The target is a bacterial DUF2442 domain-containing protein.

Target sequence: MEIDVGDIRPVSVAFTADELVVTLADGRKIATPLGWYPRLRDASVAARAHFELMPMGIHWPELDEDLGIAGMLRGRPAA

Starting nanobody, numbered sequentially along the chain, as is the target: QVQLAESGGGLVQAGGSLRLSCAASGRTFSSYSMGWFRQAPGKERDFVAGISQSGGVTYYADSVKGRFTITRDNYKNTLYLQMDSLKPEDTAVYYCKGFIEPPDSPRLITVWGQGTLVTVSS

Folding the sequences together gives this model.
């Protein structure tokens, strides 16, 4: 399953106490349990905050984690 | 399944231009979204530019916007980075990276190239 859509690219990332929240270019927000992403859940606050946005997803350089927006929309955990 | 090899790095003076290539071999290059990353000495590997599978969507780090252009040629299985108005702070090893999403996970499958050095002298 490949992504080639500009409207679902991420424009911001936030963390609550127990959720990862991603805002998309089309205005939608995805909120998923942080426990679905063990590398993010187990990371320091600083490492989580250190991310880079890409057309297809989000890269966390300190964690070498790449999450895809299409997969997050399908609602499946990374673990 | 894809293997990536960067080329086109070298020494260039500030204000100059350079074009990097990333040749893909193996399976279907057109199934990958692609990106360029760079690692300056003593620093983490930072995102530079990204491009969708078809090439229709691009995204750039703020530090390179307006100076760098990412493109791809799916017939030649090659990713490009045109770098104009180069600055000494652009000095780094540049890596290409491929991304494909598996059907059952949001975690992208990724592959890195080996890197090509760009040195920008003042």
């Amino acid at each position: 399953m490949e992504i080639d859509v500009g409207d679902i690219r991420p424009v911001s990332v936030a963390f609550t106490a127990d959720e990862l929240v991603v805002t998309l270019a089309d205005g939608r927000k995805i909120a998923t349990p942080l426990g679905w992403y063990p590398r993010l859940r187990d990371a320091s606050v600083a490492a989580r905050a250190h991310f880079e946005l890409m057309p297809m997803g989000i890269h966390w350089p300190e964690l070498d984690e790449d999450l895809g927006i299409a997969g997050m929309l399908r609602g499946r955990p990374a673990a | 399944q894809v293997q990536l090899a960067e080329s086109g790095g070298g020494l260039v003076q500030a204000g100059g231009s350079l074009r990097l290539s990333c040749a893909a071999s193996g399976r279907t290059f057109s199934s990958y979204s692609m990106g360029w990353f760079r690692q300056a000495p003593g620093k983490e590997r930072d995102f530079v530019a990204g491009i969708s599978q078809s090439g229709g969507v691009t995204y750039y780090a703020d530090s390179v916007k307006g100076r760098f252009t990412i493109t791809r040629d799916n017939y030649k299985n090659t990713l490009y980075l045109q770098m104009d108005s180069l600055k000494p702070e652009d000095t780094a090893v540049y890596y290409c990276k491929g991304f494909i999403e598996p059907p059952d996970s949001p975690r992208l499958i990724t592959v890195w190239g080996q890197g090509t050095l760009v040195t920008v002298s003042s």

All structures and binding effects described here are computed predictions, and none has been measured.

## Lysine at 106

The first mutant has lysine in place of Pro106, in the nanobody's CDR3. The proline lies against the target's Gly71, Met72, Arg76, Pro77 and Ala78, and shares a backbone hydrogen bond with Gly68. The substitution is predicted to be severely damaging, and no reliable complex emerges. A long, charged side chain probably cannot be accommodated in so close a fit.

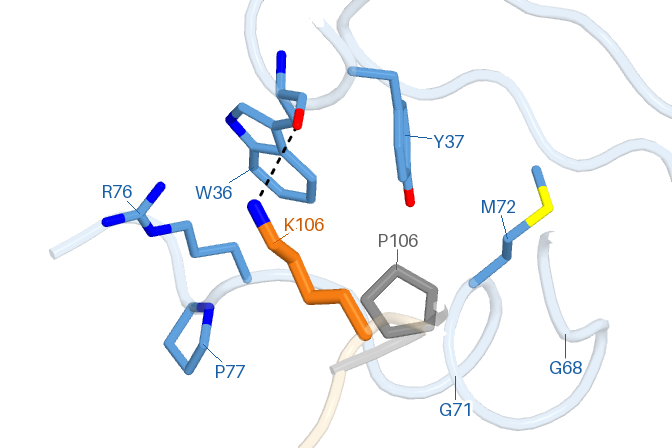
Lysine in place of Pro106 near target Tyr37, Gly71, Met72 and Arg76, with the old side chain gray, the new one orange and target residues blue. Throughout, dashed lines are the polar contacts of just the one model drawn; some don't hold up in repeat predictions, and the text doesn't count them.

## Tryptophan at 104

Tryptophan goes in place of Asp104, a CDR3 residue that forms a salt bridge with the target's Arg76. This is predicted to be tolerated, with no real gain, so the starting sequence remains the working design. The indole only grazes Arg76 and Pro77, which suggests that the lost salt bridge contributes little.

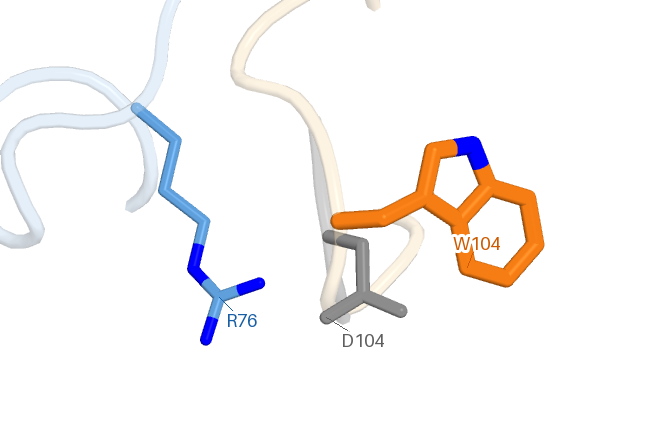
Tryptophan in place of Asp104, beside target Arg76.

## Tyrosine at 97, lysine at 106

This mutant combines tyrosine in place of Lys97, the CDR3 partner in a salt bridge with target Asp66, and lysine again in place of the closely packed Pro106. It is predicted to bind far worse and has no dependable pose. Lys106 does comparable harm alone, so we learn nothing separate about Tyr97.

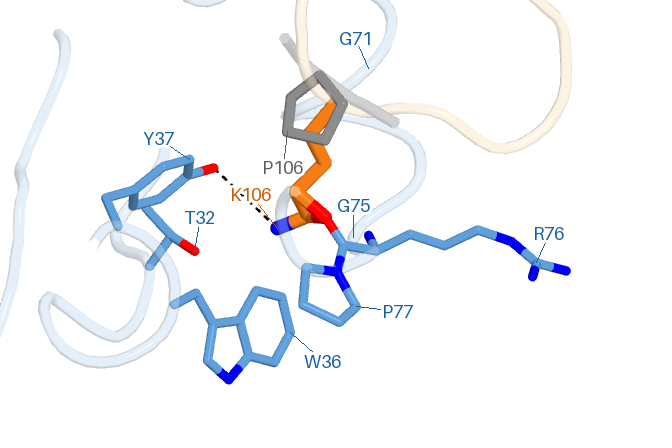
Lysine in place of Pro106 in the double mutant, near target Trp36, Tyr37, Gly71 and Arg76.

## Phenylalanine at 53, glutamine at 108

Here we have phenylalanine in place of Gln53 in CDR2 and glutamine in place of Leu108 in CDR3. Gln53 only brushes the target's Glu2, whereas Leu108 rests on the strand from Asp66 to Gly68 and pairs its backbone with Asp66. The combination is computed to be strongly unfavorable, and the binder's placement becomes uncertain. The leucine's larger role makes its loss the likelier cause, though this mutant cannot separate the two.

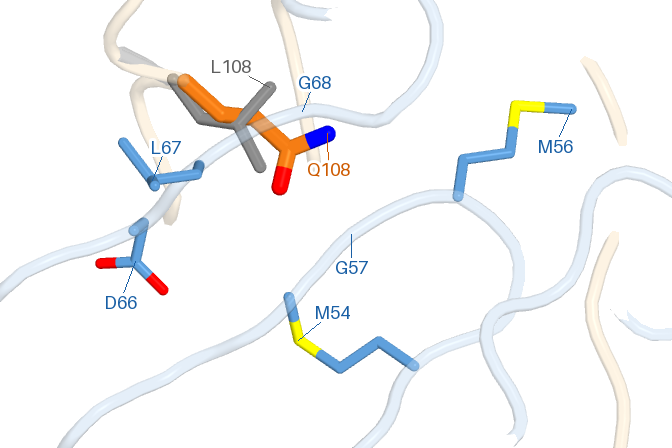
Glutamine in place of Leu108, near target Met56, Asp66, Leu67 and Gly68.

## Glutamine at 106

Next comes glutamine in place of Pro106, the residue nestled among target Gly71, Met72 and Arg76 to Ala78. The mutant is predicted to bind worse. Glutamine keeps the backbone bond to target Gly68 and adds hydrogen bonds to Tyr37 and the Arg76 backbone, but no longer packs against Pro77 or Ala78. Binder Ser52, Val57 and Tyr59 also gain contacts with the target's N-terminal region. The added bonds apparently do not pay for fitting in a longer side chain.

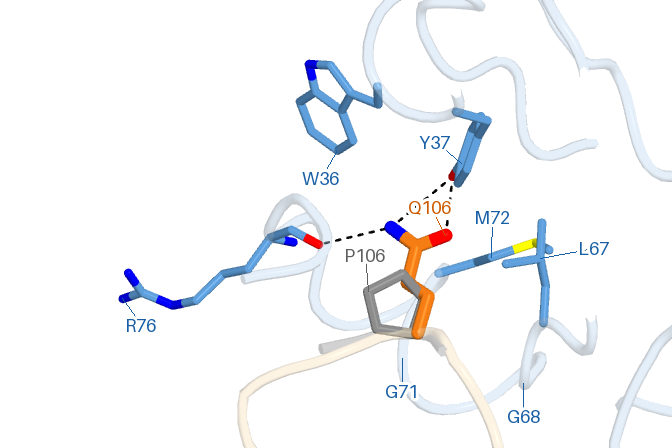
Glutamine in place of Pro106, near target Tyr37, Gly68, Gly71 and Arg76.

## Valine at 108

Valine in place of Leu108 tests, on its own, the residue lying along target Asp66 to Gly68. The change is predicted to be very damaging, leaving no trustworthy pose. Valine is still hydrophobic, but it is shorter and branches next to the backbone, so leucine's reach and shape seem to matter.

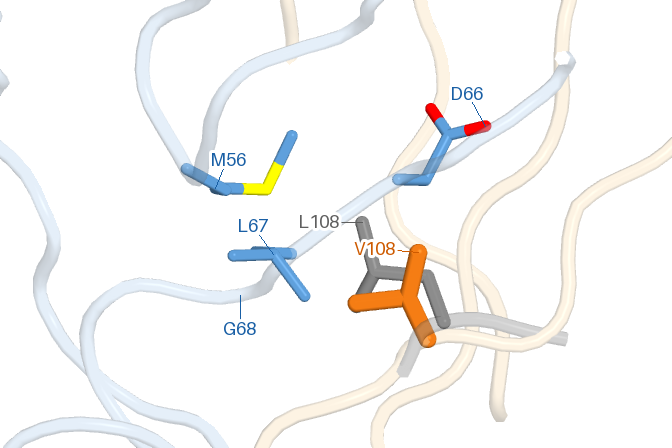
Valine in place of Leu108, near target Met56 and Asp66 to Gly68.

## Proline at 33

In CDR1, proline goes in place of Ser33, which touches the target's Met56. The result is computed to be unfavorable, and the complex cannot be modelled with confidence. Proline removes a backbone hydrogen-bond donor and restricts the chain, so it may disturb the nanobody's local structure.

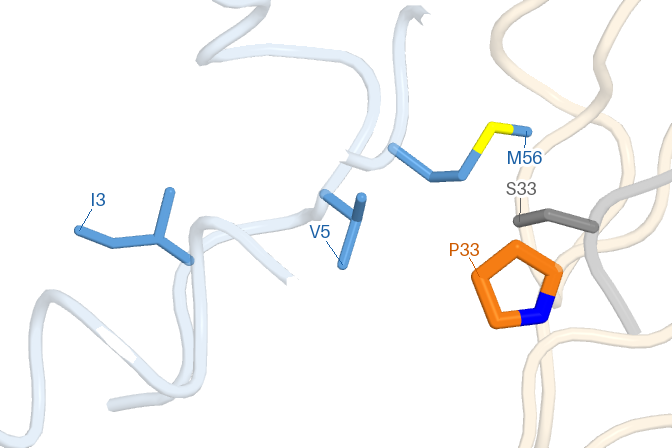
Proline in place of Ser33, near target Ile3, Val5 and Met56.

## Asparagine at 108

Asparagine in place of Leu108 puts a polar group of similar shape against the target's Asp66 to Gly68 strand. Binding is predicted to be much worse, again without a credible pose. Taken with valine, this suggests that the site needs both leucine's shape and its nonpolar character.

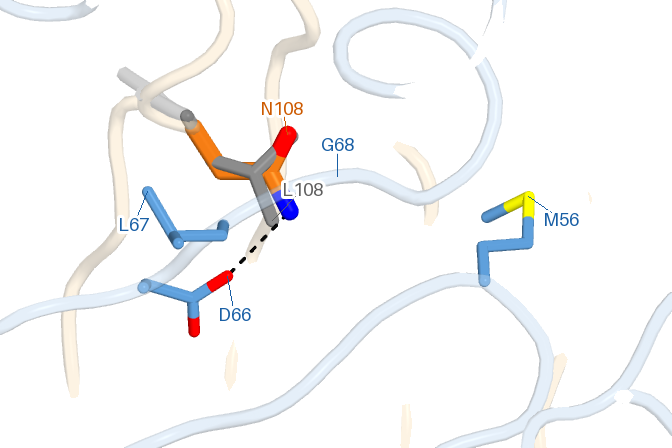
Asparagine in place of Leu108, near target Met56 and Asp66 to Gly68.

## Tryptophan at 33

This time tryptophan goes in place of Ser33, the CDR1 contact with target Met56. It is computed to be about neutral and is not carried forward. The ring lies on both Pro55 and Met56, and binder Ser52 gains a hydrogen bond to target Glu2. There seems to be room for bulk here, but little reward for it.

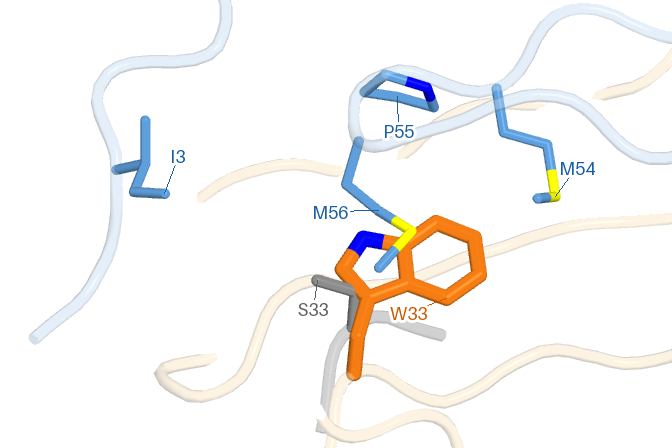
Tryptophan in place of Ser33, near target Met54, Pro55 and Met56.

## Serine at 106

Serine in place of Pro106 revisits the residue packed between the target's Gly71 helix and its C-terminal loop. The substitution is predicted to be advantageous, and this mutant becomes the working design. Ser106 keeps the backbone bond to target Gly68, adds another to Pro77, and hydrogen-bonds to the Arg76 backbone. Its neighbor Ser105 now bonds to the Pro77 backbone too. Serine is probably small enough to fit while offering the donors that proline lacks.

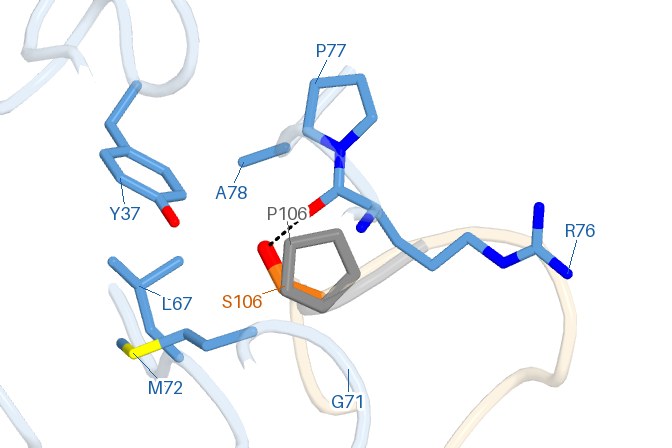
Serine in place of Pro106, near target Gly71, Met72, Arg76 and Pro77.

## Asparagine at 106

The next mutant has asparagine in place of the new Ser106, with its bonds to the target backbone at Gly68, Arg76 and Pro77. Against the working design, it is computed to be highly unfavorable. Asparagine gains a hydrogen bond to target Tyr37, but both its own bond to Pro77 and that of binder Ser105 disappear. Even a little extra bulk seems to push the two loops out of alignment.

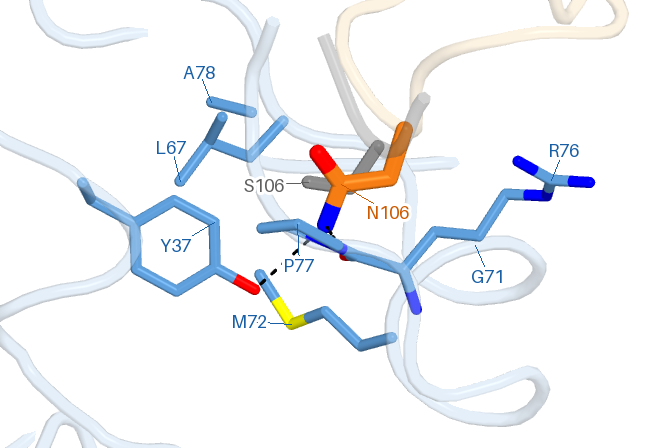
Asparagine in place of Ser106, near target Tyr37, Gly71, Arg76 and Pro77.

## Glycine at 101

Glycine goes in place of Glu101 in CDR3. The glutamate touches target Ala70, hydrogen-bonds to the Gly71 backbone and forms a salt bridge with Arg74. The mutant is predicted to bind worse. Glycine makes no consistent contact, although binder Ser106 picks up packing against target Met72. Lost interactions and a more flexible loop could both contribute.

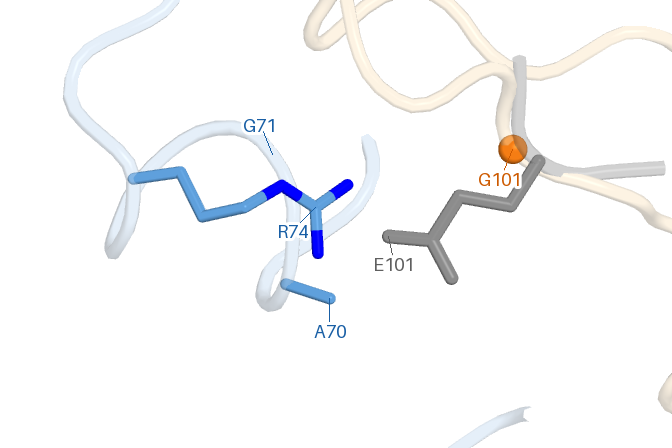
Glycine in place of Glu101, near target Ala70, Gly71 and Arg74.

## Histidine at 107

Histidine in place of Arg107 alters a CDR3 residue that forms a salt bridge with target Glu65 and touches Ala78, while sitting near the similarly charged Arg39. This is predicted to be badly damaging. Histidine still contacts Glu65 and Ala78, but the salt bridge becomes a simple hydrogen bond. Pairing charges with Glu65 appears to be worth more than any relief from repulsion by Arg39.

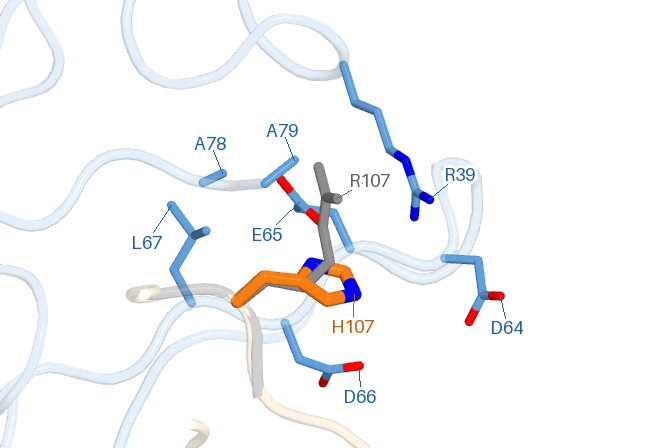
Histidine in place of Arg107, near target Arg39, Glu65 and Ala78.

## Isoleucine at 57, tyrosine at 103

This mutant has isoleucine in place of Val57 in CDR2 and tyrosine in place of Pro103 in CDR3. In the working design, Val57 has no persistent target contact, and Pro103 bonds through its backbone to target Arg76. The pair is computed to be favorable, and both substitutions enter the working design. Ile57 reaches target Gly6 and Pro55, while Tyr103 keeps the backbone bond and lies against Arg74 and Arg76. Aromatic rings pack well on arginine, but either substitution, or both, could account for the gain.

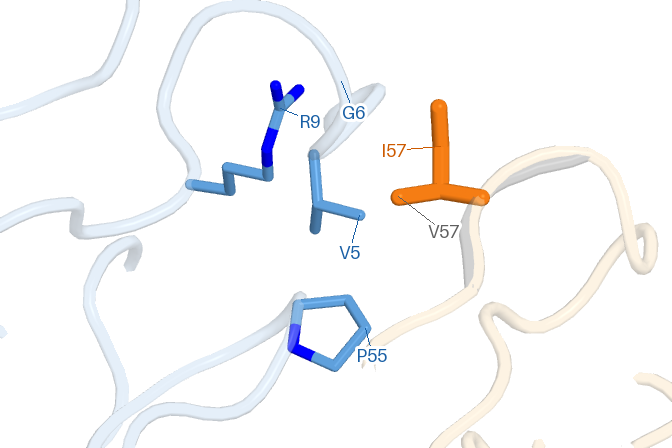
Isoleucine in place of Val57, near target Val5, Gly6, Arg9 and Pro55, with the old binder overlaid on the new pose.

## Arginine at 106

Arginine goes in place of Ser106, which touches target Gly71 and bonds to the backbone of Gly68, Arg76 and Pro77. The mutant is predicted to bind far worse, and no convincing complex forms. As with lysine, size is the likely problem, perhaps compounded by positive charge near target Arg76.

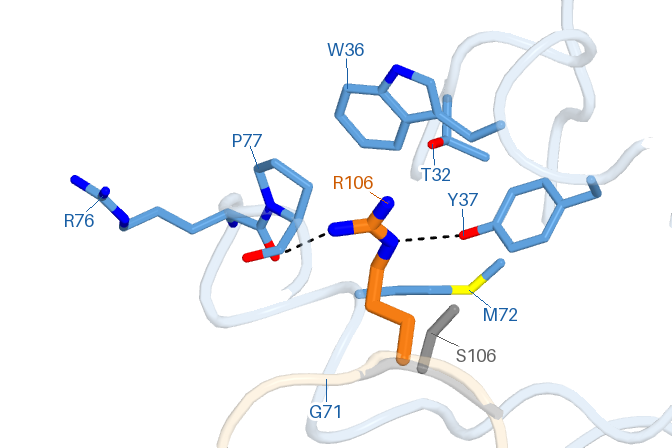
Arginine in place of Ser106, near target Tyr37, Gly71, Met72 and Arg76.

## Serine at 50

Serine in place of Gly50 adds a side chain where CDR2 just skims the target's Pro55. It is predicted to be advantageous and joins the working design. Ser50 itself only brushes target Val5, Pro55 and Met56. Nearby, binder Ser52 and Ile57 engage target Glu2, and Tyr59 hydrogen-bonds to Arg9. The serine may settle CDR2 into position, though similar bonds appeared with Gln106, so these contacts do not fully explain the gain.

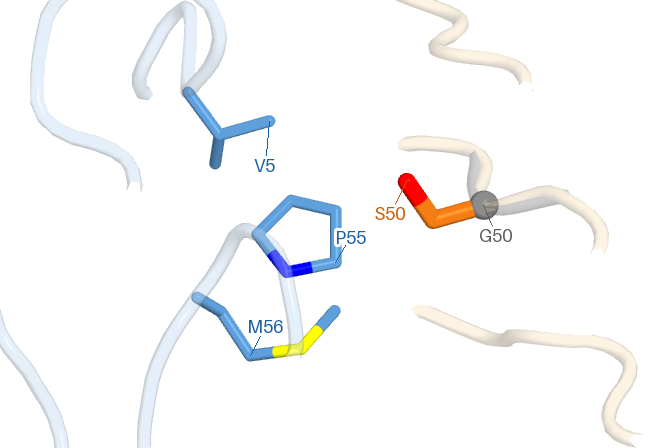
Serine in place of Gly50, near target Val5, Pro55 and Met56, with the old binder overlaid on the new pose.

## What the target wants

The best design carries Ser50, Ile57, Tyr103 and Ser106. It is predicted to bind far better than the starting nanobody, with a confidently modelled interface.

Final sequence: QVQLAESGGGLVQAGGSLRLSCAASGRTFSSYSMGWFRQAPGKERDFVASISQSGGITYYADSVKGRFTITRDNYKNTLYLQMDSLKPEDTAVYYCKGFIEPYDSSRLITVWGQGTLVTVSS

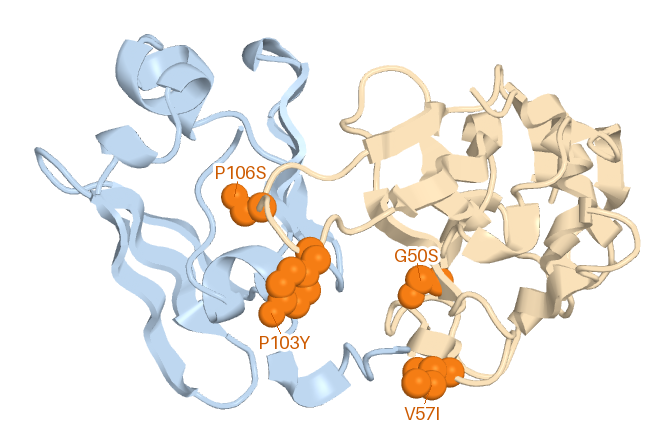
The final complex, with the target pale blue, the binder pale orange and the side chains that differ from the start as orange spheres.

The predictions favor an interface anchored by CDR3 positions 106 to 108. Position 106 does best with a small serine bonding to the target backbone, 107 with arginine paired to target Glu65, and 108 with leucine along the Asp66 to Gly68 strand. Glutamate is preferred to glycine at 101, although its contacts are not evident in the final model. Binder Lys97 keeps its salt bridge to target Asp66, but was never tested alone.

Around that core, the models favor serine at 50 and, as a pair, Ile57 against the target's N-terminal region and Tyr103 against its Arg74. Positions 33 and 104 accept tryptophan without predicted benefit. The predictions argue against amide or long basic side chains at 106, histidine at 107, shorter or polar residues at 108, and proline at 33.